Side-chain changes in a minibinder for a bacterial protein-tyrosine-phosphatase

The target is a bacterial protein-tyrosine-phosphatase, or possibly one domain of it: MDVKHIKILFICSRNKWRSLTAEKIFHGFNGYEVRSAGTEENARIKVTSGHIGWADIIFVMEKKHNRRLKTKFGSQIYTKKIICLDIPDDYRFMDIELIEILKSRLSEYIDVPE

The starting design is an 87-residue minibinder: SPEEAAAKRYHRLRQVVVFDGRVVARLVEEMKRPGVSPEERASYIRKIRPALRAQRKAIEAARAAGLDTTELEAIYNRLDAEFRALL

This is the structural model for those sequences.
Amino acid sequence: MDVKHIKILFICSRNKWRSLTAEKIFHGFNGYEVRSAGTEENARIKVTSGHIGWADIIFVMEKKHNRRLKTKFGSQIYTKKIICLDIPDDYRFMDIELIEILKSRLSEYIDVPE
Amino acid sequence: SPEEAAAKRYHRLRQVVVFDGRVVARLVEEMKRPGVSPEERASYIRKIRPALRAQRKAIEAARAAGLDTTELEAIYNRLDAEFRALL
């Protein structure tokens, strides 16, 4: 049985390309609530403990993002389901190839748009 | 049930083959365009090869699970052949 209204947080470094594209792809899809943020000080939206507390599942683009979250949020993070998608910083916002790679990597975990 | 689990596994493996397949198809078409620079060509190849590998891994996983791989192999073989023809 699928979990409806699952709260999904997408994380990359600056929240300009990869994680923002993921948020856009899933906006309004399948009843998911989606947000995105970045780990760097100069991110469009910097990740907060509020984001961490809100999320049911967190997808990070690279292993370094997982390490940054663990360092910053400590015990709060250890209770969260975090999945690394292994998507490199090679794409701009809404790049068609990025969209398909995101859907491919996410399809193991959640329903994805066609 | 075992039948439902098999269907879900096929569906998710098929999504990998289809979505990575779209990456290959699009970038193969980009490689055919006149005026593609050596840098652009190298960039396309760098993205195509991992996508083809992901398709193969999904097909091998489907085969190891005893699933019918005919459709998945057809998608992969066509795209792989198109890519190889450009090298």

Every structure and binding outcome here comes from computation, not measurement.

The first step changes the binder's F19 to aspartate. Per the model, F19D probably lowers affinity for the target. In the starting design, this helix 1 phenylalanine rests against the target's E100, K103, S104 and V112, while the variant cannot be placed with confidence. Losing the ring and putting a negative charge near target E100 could both hurt. The starting design remains the parent, the best design so far, on which each change is made.

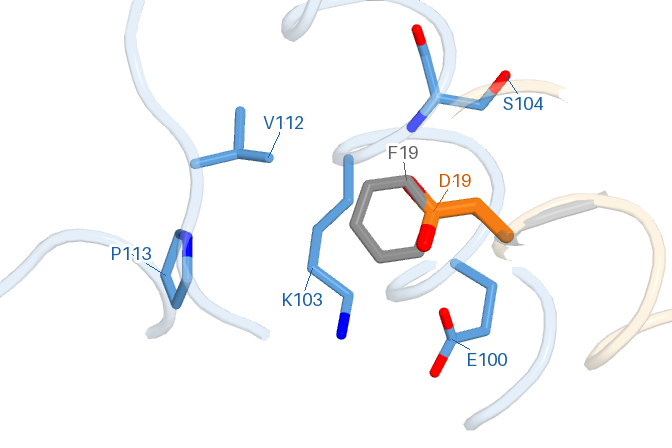
F19D laid onto the parent's pose, with the old side chain in gray, the new one in orange, and target residues E100, K103, S104 and V112 in blue. These views use one predicted model apiece and draw its polar contacts as dashes; a bond that most other predictions lack is treated as absent in the text.

I'd call V16M, also on helix 1, a predicted winner for binding the target. Valine only grazes the target's S104 and S107. Methionine reaches target E108, and its backbone hydrogen bonds to S104. The longer, flexible chain seems to fill this space better, although the binder's Q15 loses contact with target S107. V16M is carried forward.

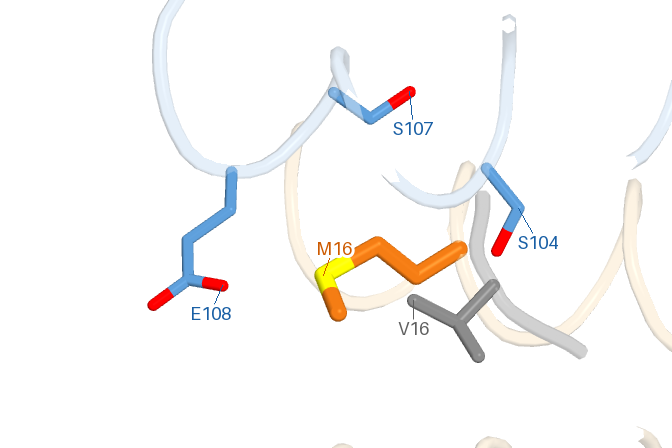
V16M beside target residues S104, S107 and E108.

Should M16R be made, recognition of the target is expected to deteriorate. Methionine's contacts with target S104 and E108 give way to an uncertain binding arrangement. Arginine looks like a natural partner for that glutamate, but fit may matter more than charge here. The parent keeps M16.

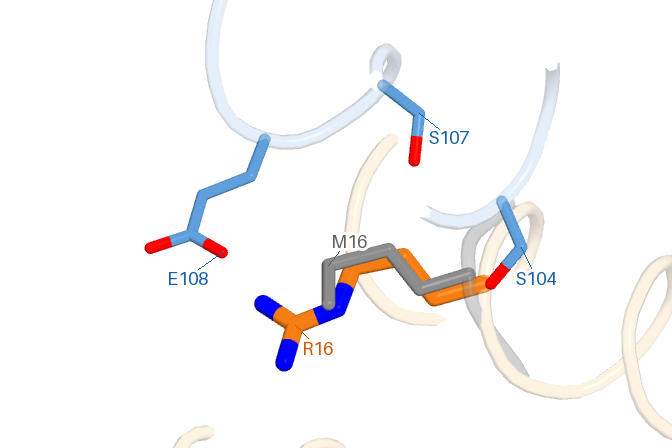
M16R with the target's S104, S107 and E108.

According to the model, R26K probably weakens binding. On helix 1, the binder's R26 lies against target I96 and forms a salt bridge with E97. With lysine, no reliable complex emerges. The charge is the same, so arginine's extra reach or its broad, flat tip may be the difference. R26 stays.

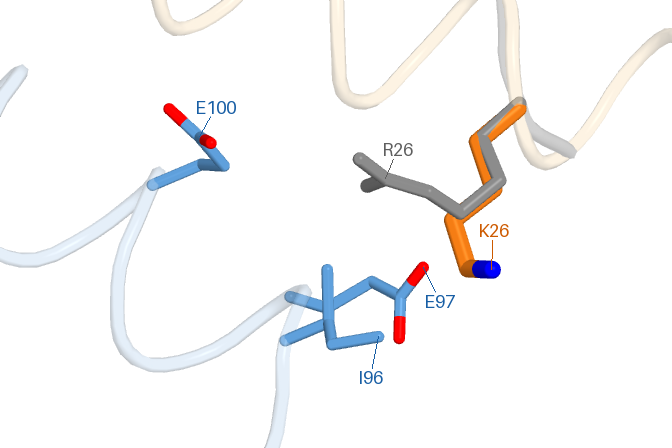
R26K laid onto the parent's pose, near target residues I96, E97 and E100.

I'd call K47R, on helix 2, a big winner for predicted binding. Lysine sits against the target's Y91, whereas arginine lies against target E97 and makes a salt bridge with it. The binder's R26 gives up its own bridge to that glutamate, and the binder's R22 is no longer close to the like charge of target K103. The gain may come from this wider rearrangement of charges. K47R joins V16M in the parent.

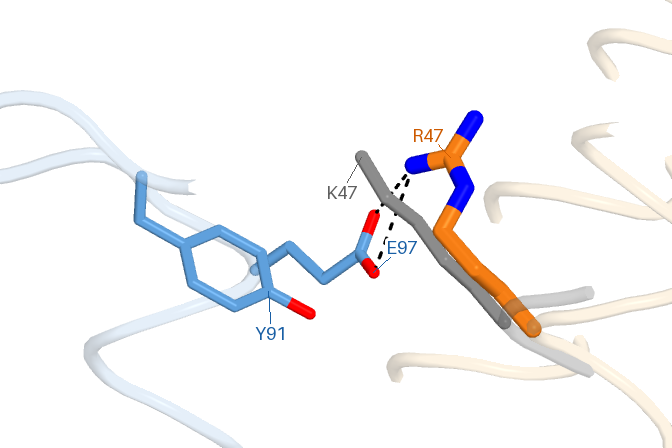
K47R with target residues Y91 and E97.

With D20P, recognition of the target is predicted to deteriorate sharply. The binder's D20 hydrogen bonds to target S104, which proline merely touches. Binder M16 loses its bond to that serine too, R12 loses a salt bridge to target D111, and R47 stops packing against target E97. New links from binder Q15 to the backbone of target V112, and from binder R22 to target E114, do not compensate. Proline lacks a backbone NH and may also strain helix 1. The change is dropped.

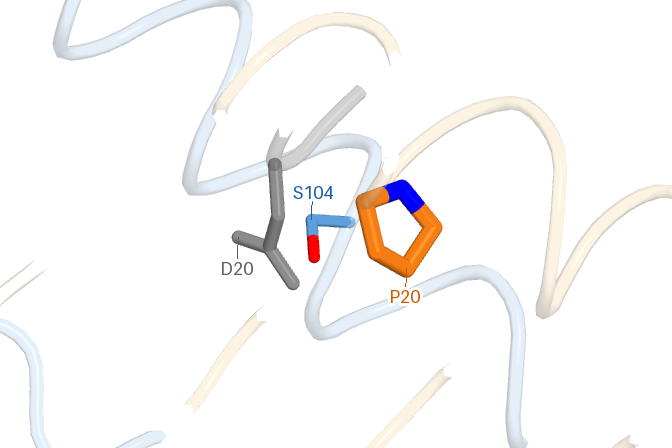
D20P next to the target's S104.

Per the model, P50R probably boosts affinity for the target. This helix 2 proline has no consistent contact across the interface, but arginine reaches a target loop, resting on P88 and hydrogen bonding to Y91. That added foothold appears to outweigh both the nearby positive charge of target R105 and the loss of packing between binder R47 and target E97. The parent now carries V16M + K47R + P50R.

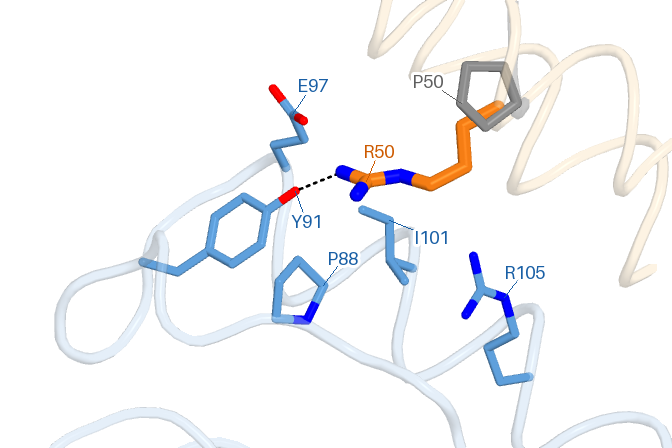
P50R among target residues P88, Y91 and R105.

I'd call L27F a heavy loser for modelled binding. The helix 1 leucine just brushes target E97. Phenylalanine presses against it, the binder shifts, and binder F19 loses contact with target E100. Binder R50 moves clear of target R105, but that is evidently too little relief. The bulkier ring may push the helix out of place, and the parent keeps L27.

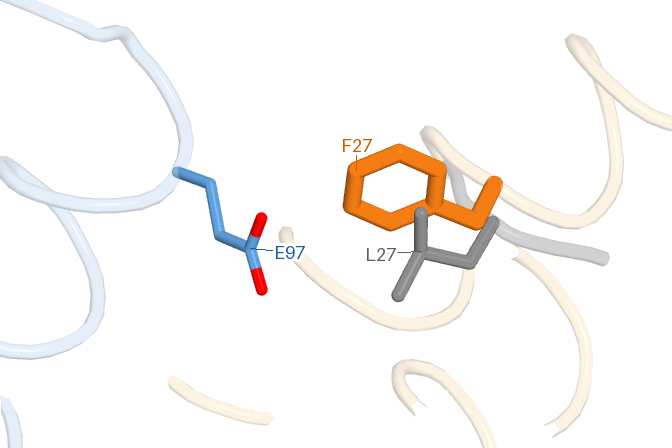
L27F beside the target's E97.

Should D20F be made, the predicted recognition of the target falls steeply. Aspartate's hydrogen bond to target S104 disappears, and the binder adopts a different pose, with the ring against target E97, E100 and I101. Taken with the proline result, this suggests the position suits a small hydrogen-bonding side chain. D20 stays.

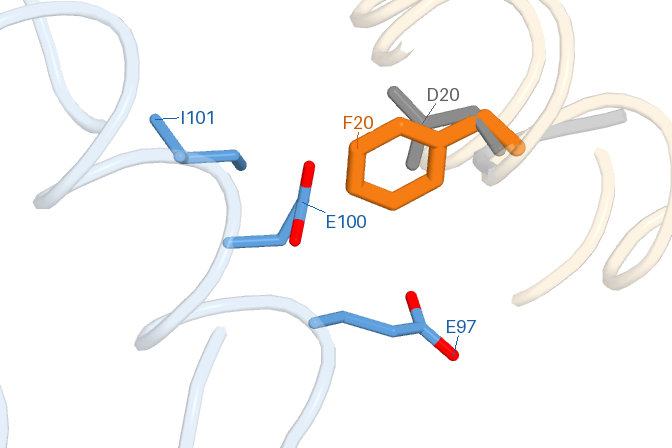
D20F with the old binder laid onto the new pose, near target residues E97, E100 and I101.

By the model's account, L27K probably lowers affinity a great deal. Where leucine hardly meets target E97, lysine lies against it and forms a salt bridge. However, binder R50 loses its hydrogen bond to target Y91. Since that glutamate already pairs with binder R47, another partner may add little while disturbing the fit nearby. The parent is unchanged.

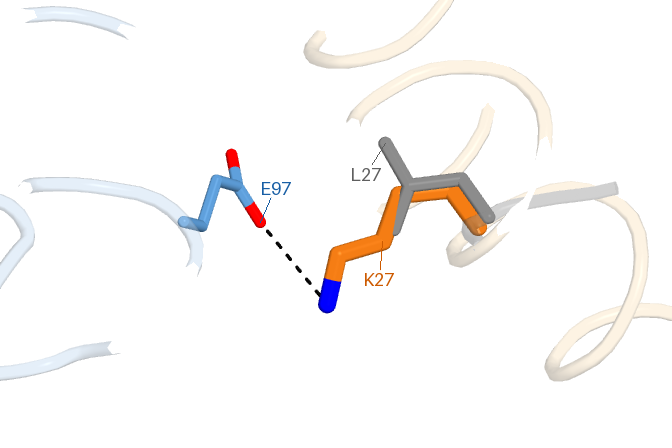
L27K with target residue E97.

I'd call F19N a major loser for predicted binding. Phenylalanine's spread of contacts over target E100, K103, S104 and V112 is replaced by no dependable placement at all. Asparagine is neutral, so charge repulsion alone cannot explain both this and F19D. The missing ring is the likelier common cause, and F19 is kept.

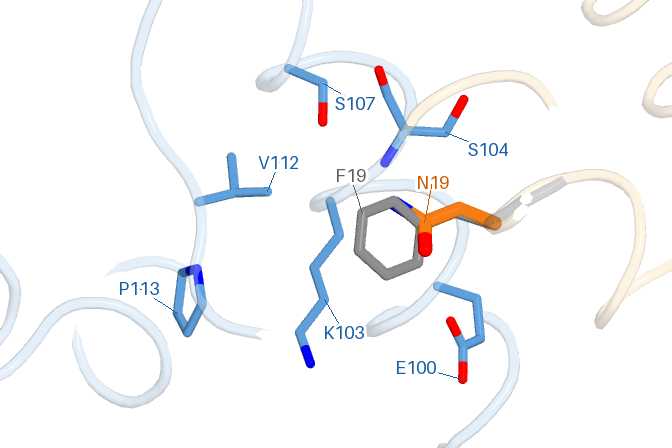
F19N laid onto the parent's pose, among target residues E100, K103, S104 and V112.

Make the change R12E, and recognition of the target is expected to suffer badly. On helix 1, the binder's R12 lies along target S107 and I110 and forms a salt bridge with D111. The glutamate variant finds no convincing pose, plausibly because an attraction to that aspartate has become a repulsion. R12 stays.

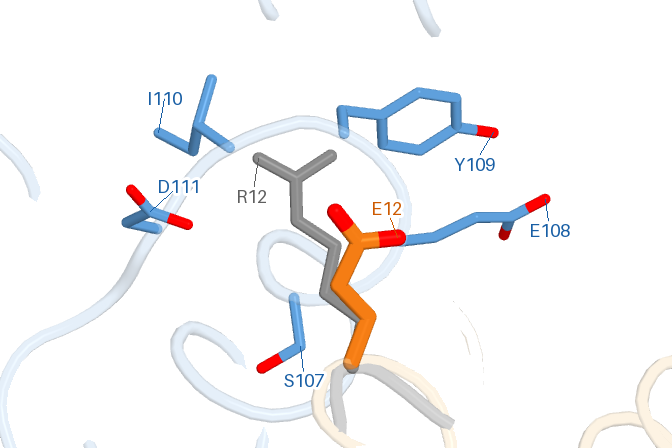
R12E laid onto the parent's pose, near target residues S107, I110 and D111.

Per the model, R50N probably cuts affinity substantially. Arginine's packing with target P88 and its hydrogen bond to Y91 vanish, and asparagine makes no lasting contact in their place. Although it can form hydrogen bonds, it seems too short to reach the loop. The parent retains R50.

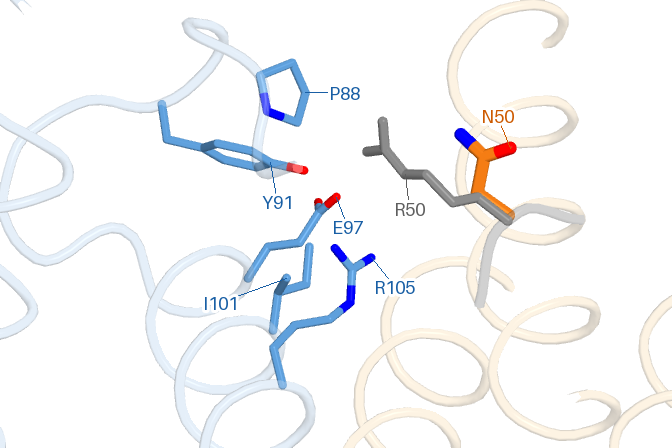
R50N with the target's P88, Y91 and R105.

I'd call R22D a loser by a wide margin for computed binding. This helix 1 arginine rests against target E100 and pairs with its charge. With aspartate, the model cannot settle on a complex. As with R12E, an acid facing a target acid is the likely trouble. The change is discarded.

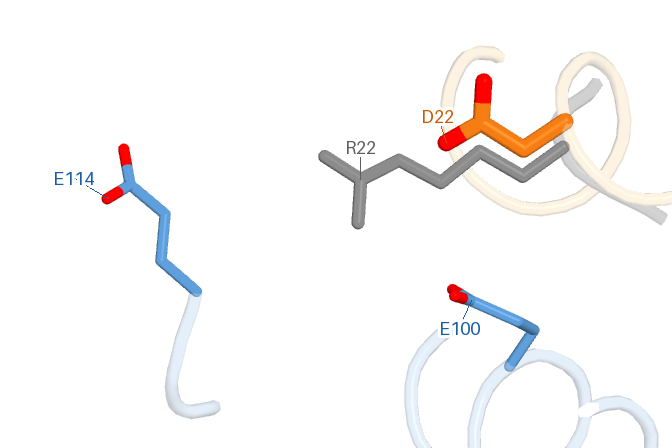
R22D laid onto the parent's pose, beside target residues E100 and E114.

Should M16L be made, recognition of the target is predicted to worsen greatly. Leucine touches target S104 but lacks methionine's backbone hydrogen bond to it and its contact with target E108. Over on helix 2, binder R50 loses its bond to target Y91 and moves away from R105. Both side chains are hydrophobic, so leucine's shorter, branched shape may be altering how the binder sits. M16 stays.

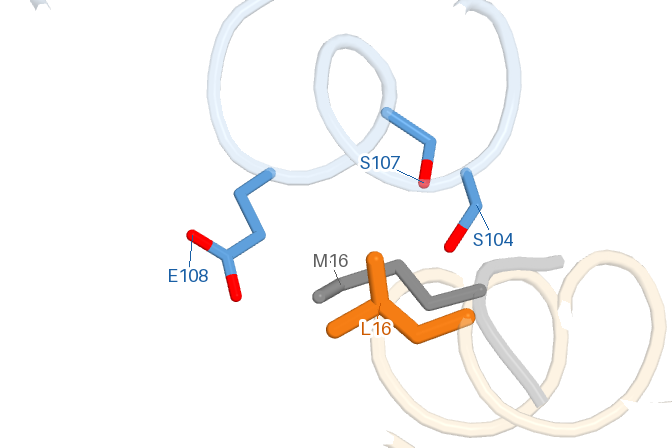
M16L near target residues S104, S107 and E108.

The model suggests that F19Y leaves affinity about the same. Tyrosine keeps the ring's contacts with target E100, K103 and S104, and trades the one with V112 for a hydrogen bond to the backbone of target P113. Meanwhile, binder R22 loses its salt bridge to target E100. Gains and losses appear to cancel, and the parent keeps phenylalanine.

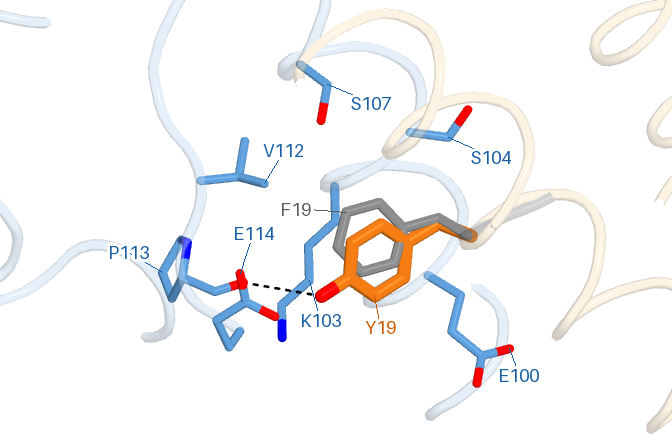
F19Y among target residues E100, K103, S104, V112 and P113.

I'd call R50W a predicted loser for binding the target. Tryptophan settles against target I101 and R105, giving up arginine's contacts with P88 and Y91. The setback is smaller than with asparagine, perhaps because the new packing partly makes up for leaving the loop. R50 remains.

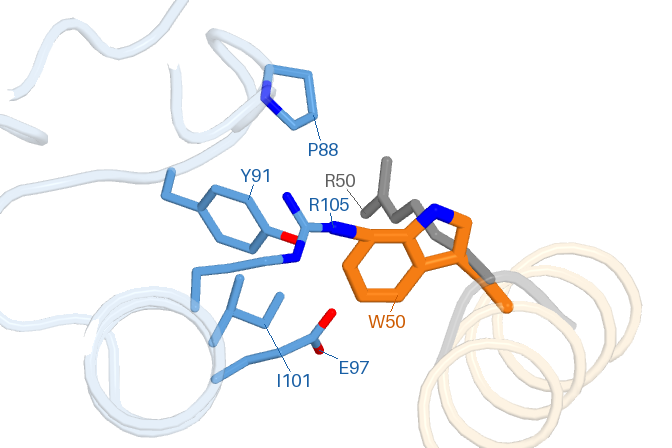
R50W with target residues P88, Y91, I101 and R105.

With M16Y, recognition of the target is expected to deteriorate severely. Methionine engages target S104 and E108, whereas the tyrosine variant has no trustworthy pose, and so no contacts to explain the result. A rigid ring may simply not fit where a slender chain does. The change is not kept.

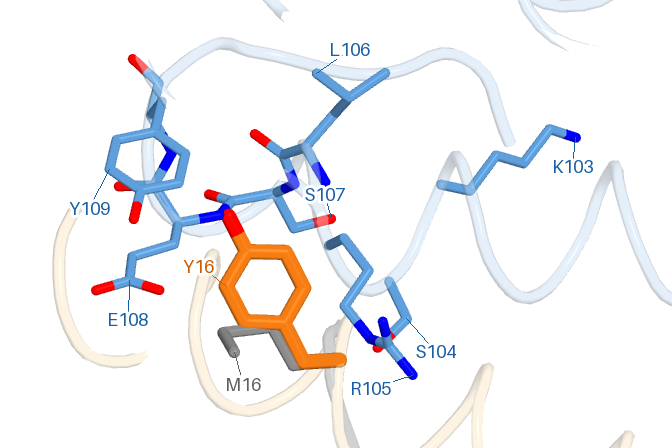
M16Y laid onto the parent's pose, near target residues S104, S107 and E108.

The best design in the series is V16M + K47R + P50R, with a confidently modelled interface and far better predicted binding than the start: SPEEAAAKRYHRLRQMVVFDGRVVARLVEEMKRPGVSPEERASYIRRIRRALRAQRKAIEAARAAGLDTTELEAIYNRLDAEFRALL

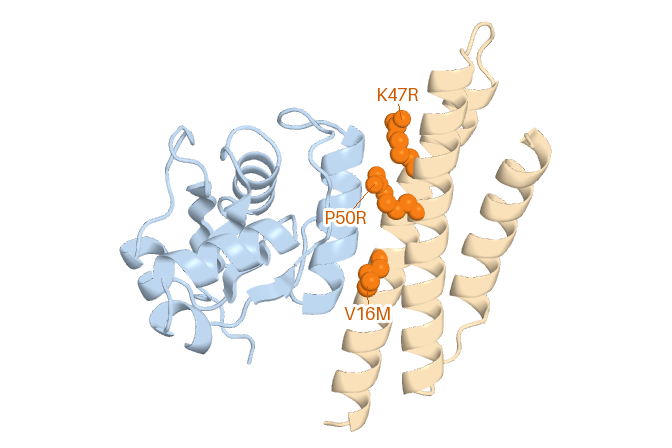
The whole final complex, with the target in pale blue, the binder in pale orange, and the side chains of V16M + K47R + P50R as orange spheres.

For this target, the predictions favor a binder whose helix 1 follows the target helix from I96 to E108. At its center, binder position 19 needs an aromatic ring, with phenylalanine and tyrosine about equal. Aspartate at 20 and methionine at 16 fare best of the residues tried, both hydrogen bonding to target S104, the methionine through its backbone. Binder V23 adds packing against target E97 and E100, though no step tests it.

Around that center, the predictions favor arginines. Those at binder positions 12, 22 and 47 pair with the target's D111, E100 and E97, respectively. The one at 26 rests on target I96, and the one at 50 reaches the target loop at P88 and Y91. Arginine beats lysine at both 26 and 47, so shape seems to count alongside charge.

The predictions disfavor acids at binder positions 12 and 22, small polar residues at 19, proline or phenylalanine at 20, and asparagine or tryptophan in place of arginine at 50. Branched, aromatic and positively charged alternatives at 16 all trail methionine. Position 27 does best as a lightly touching leucine, since added contact with target E97 from there, even a salt bridge, comes with much weaker predicted binding.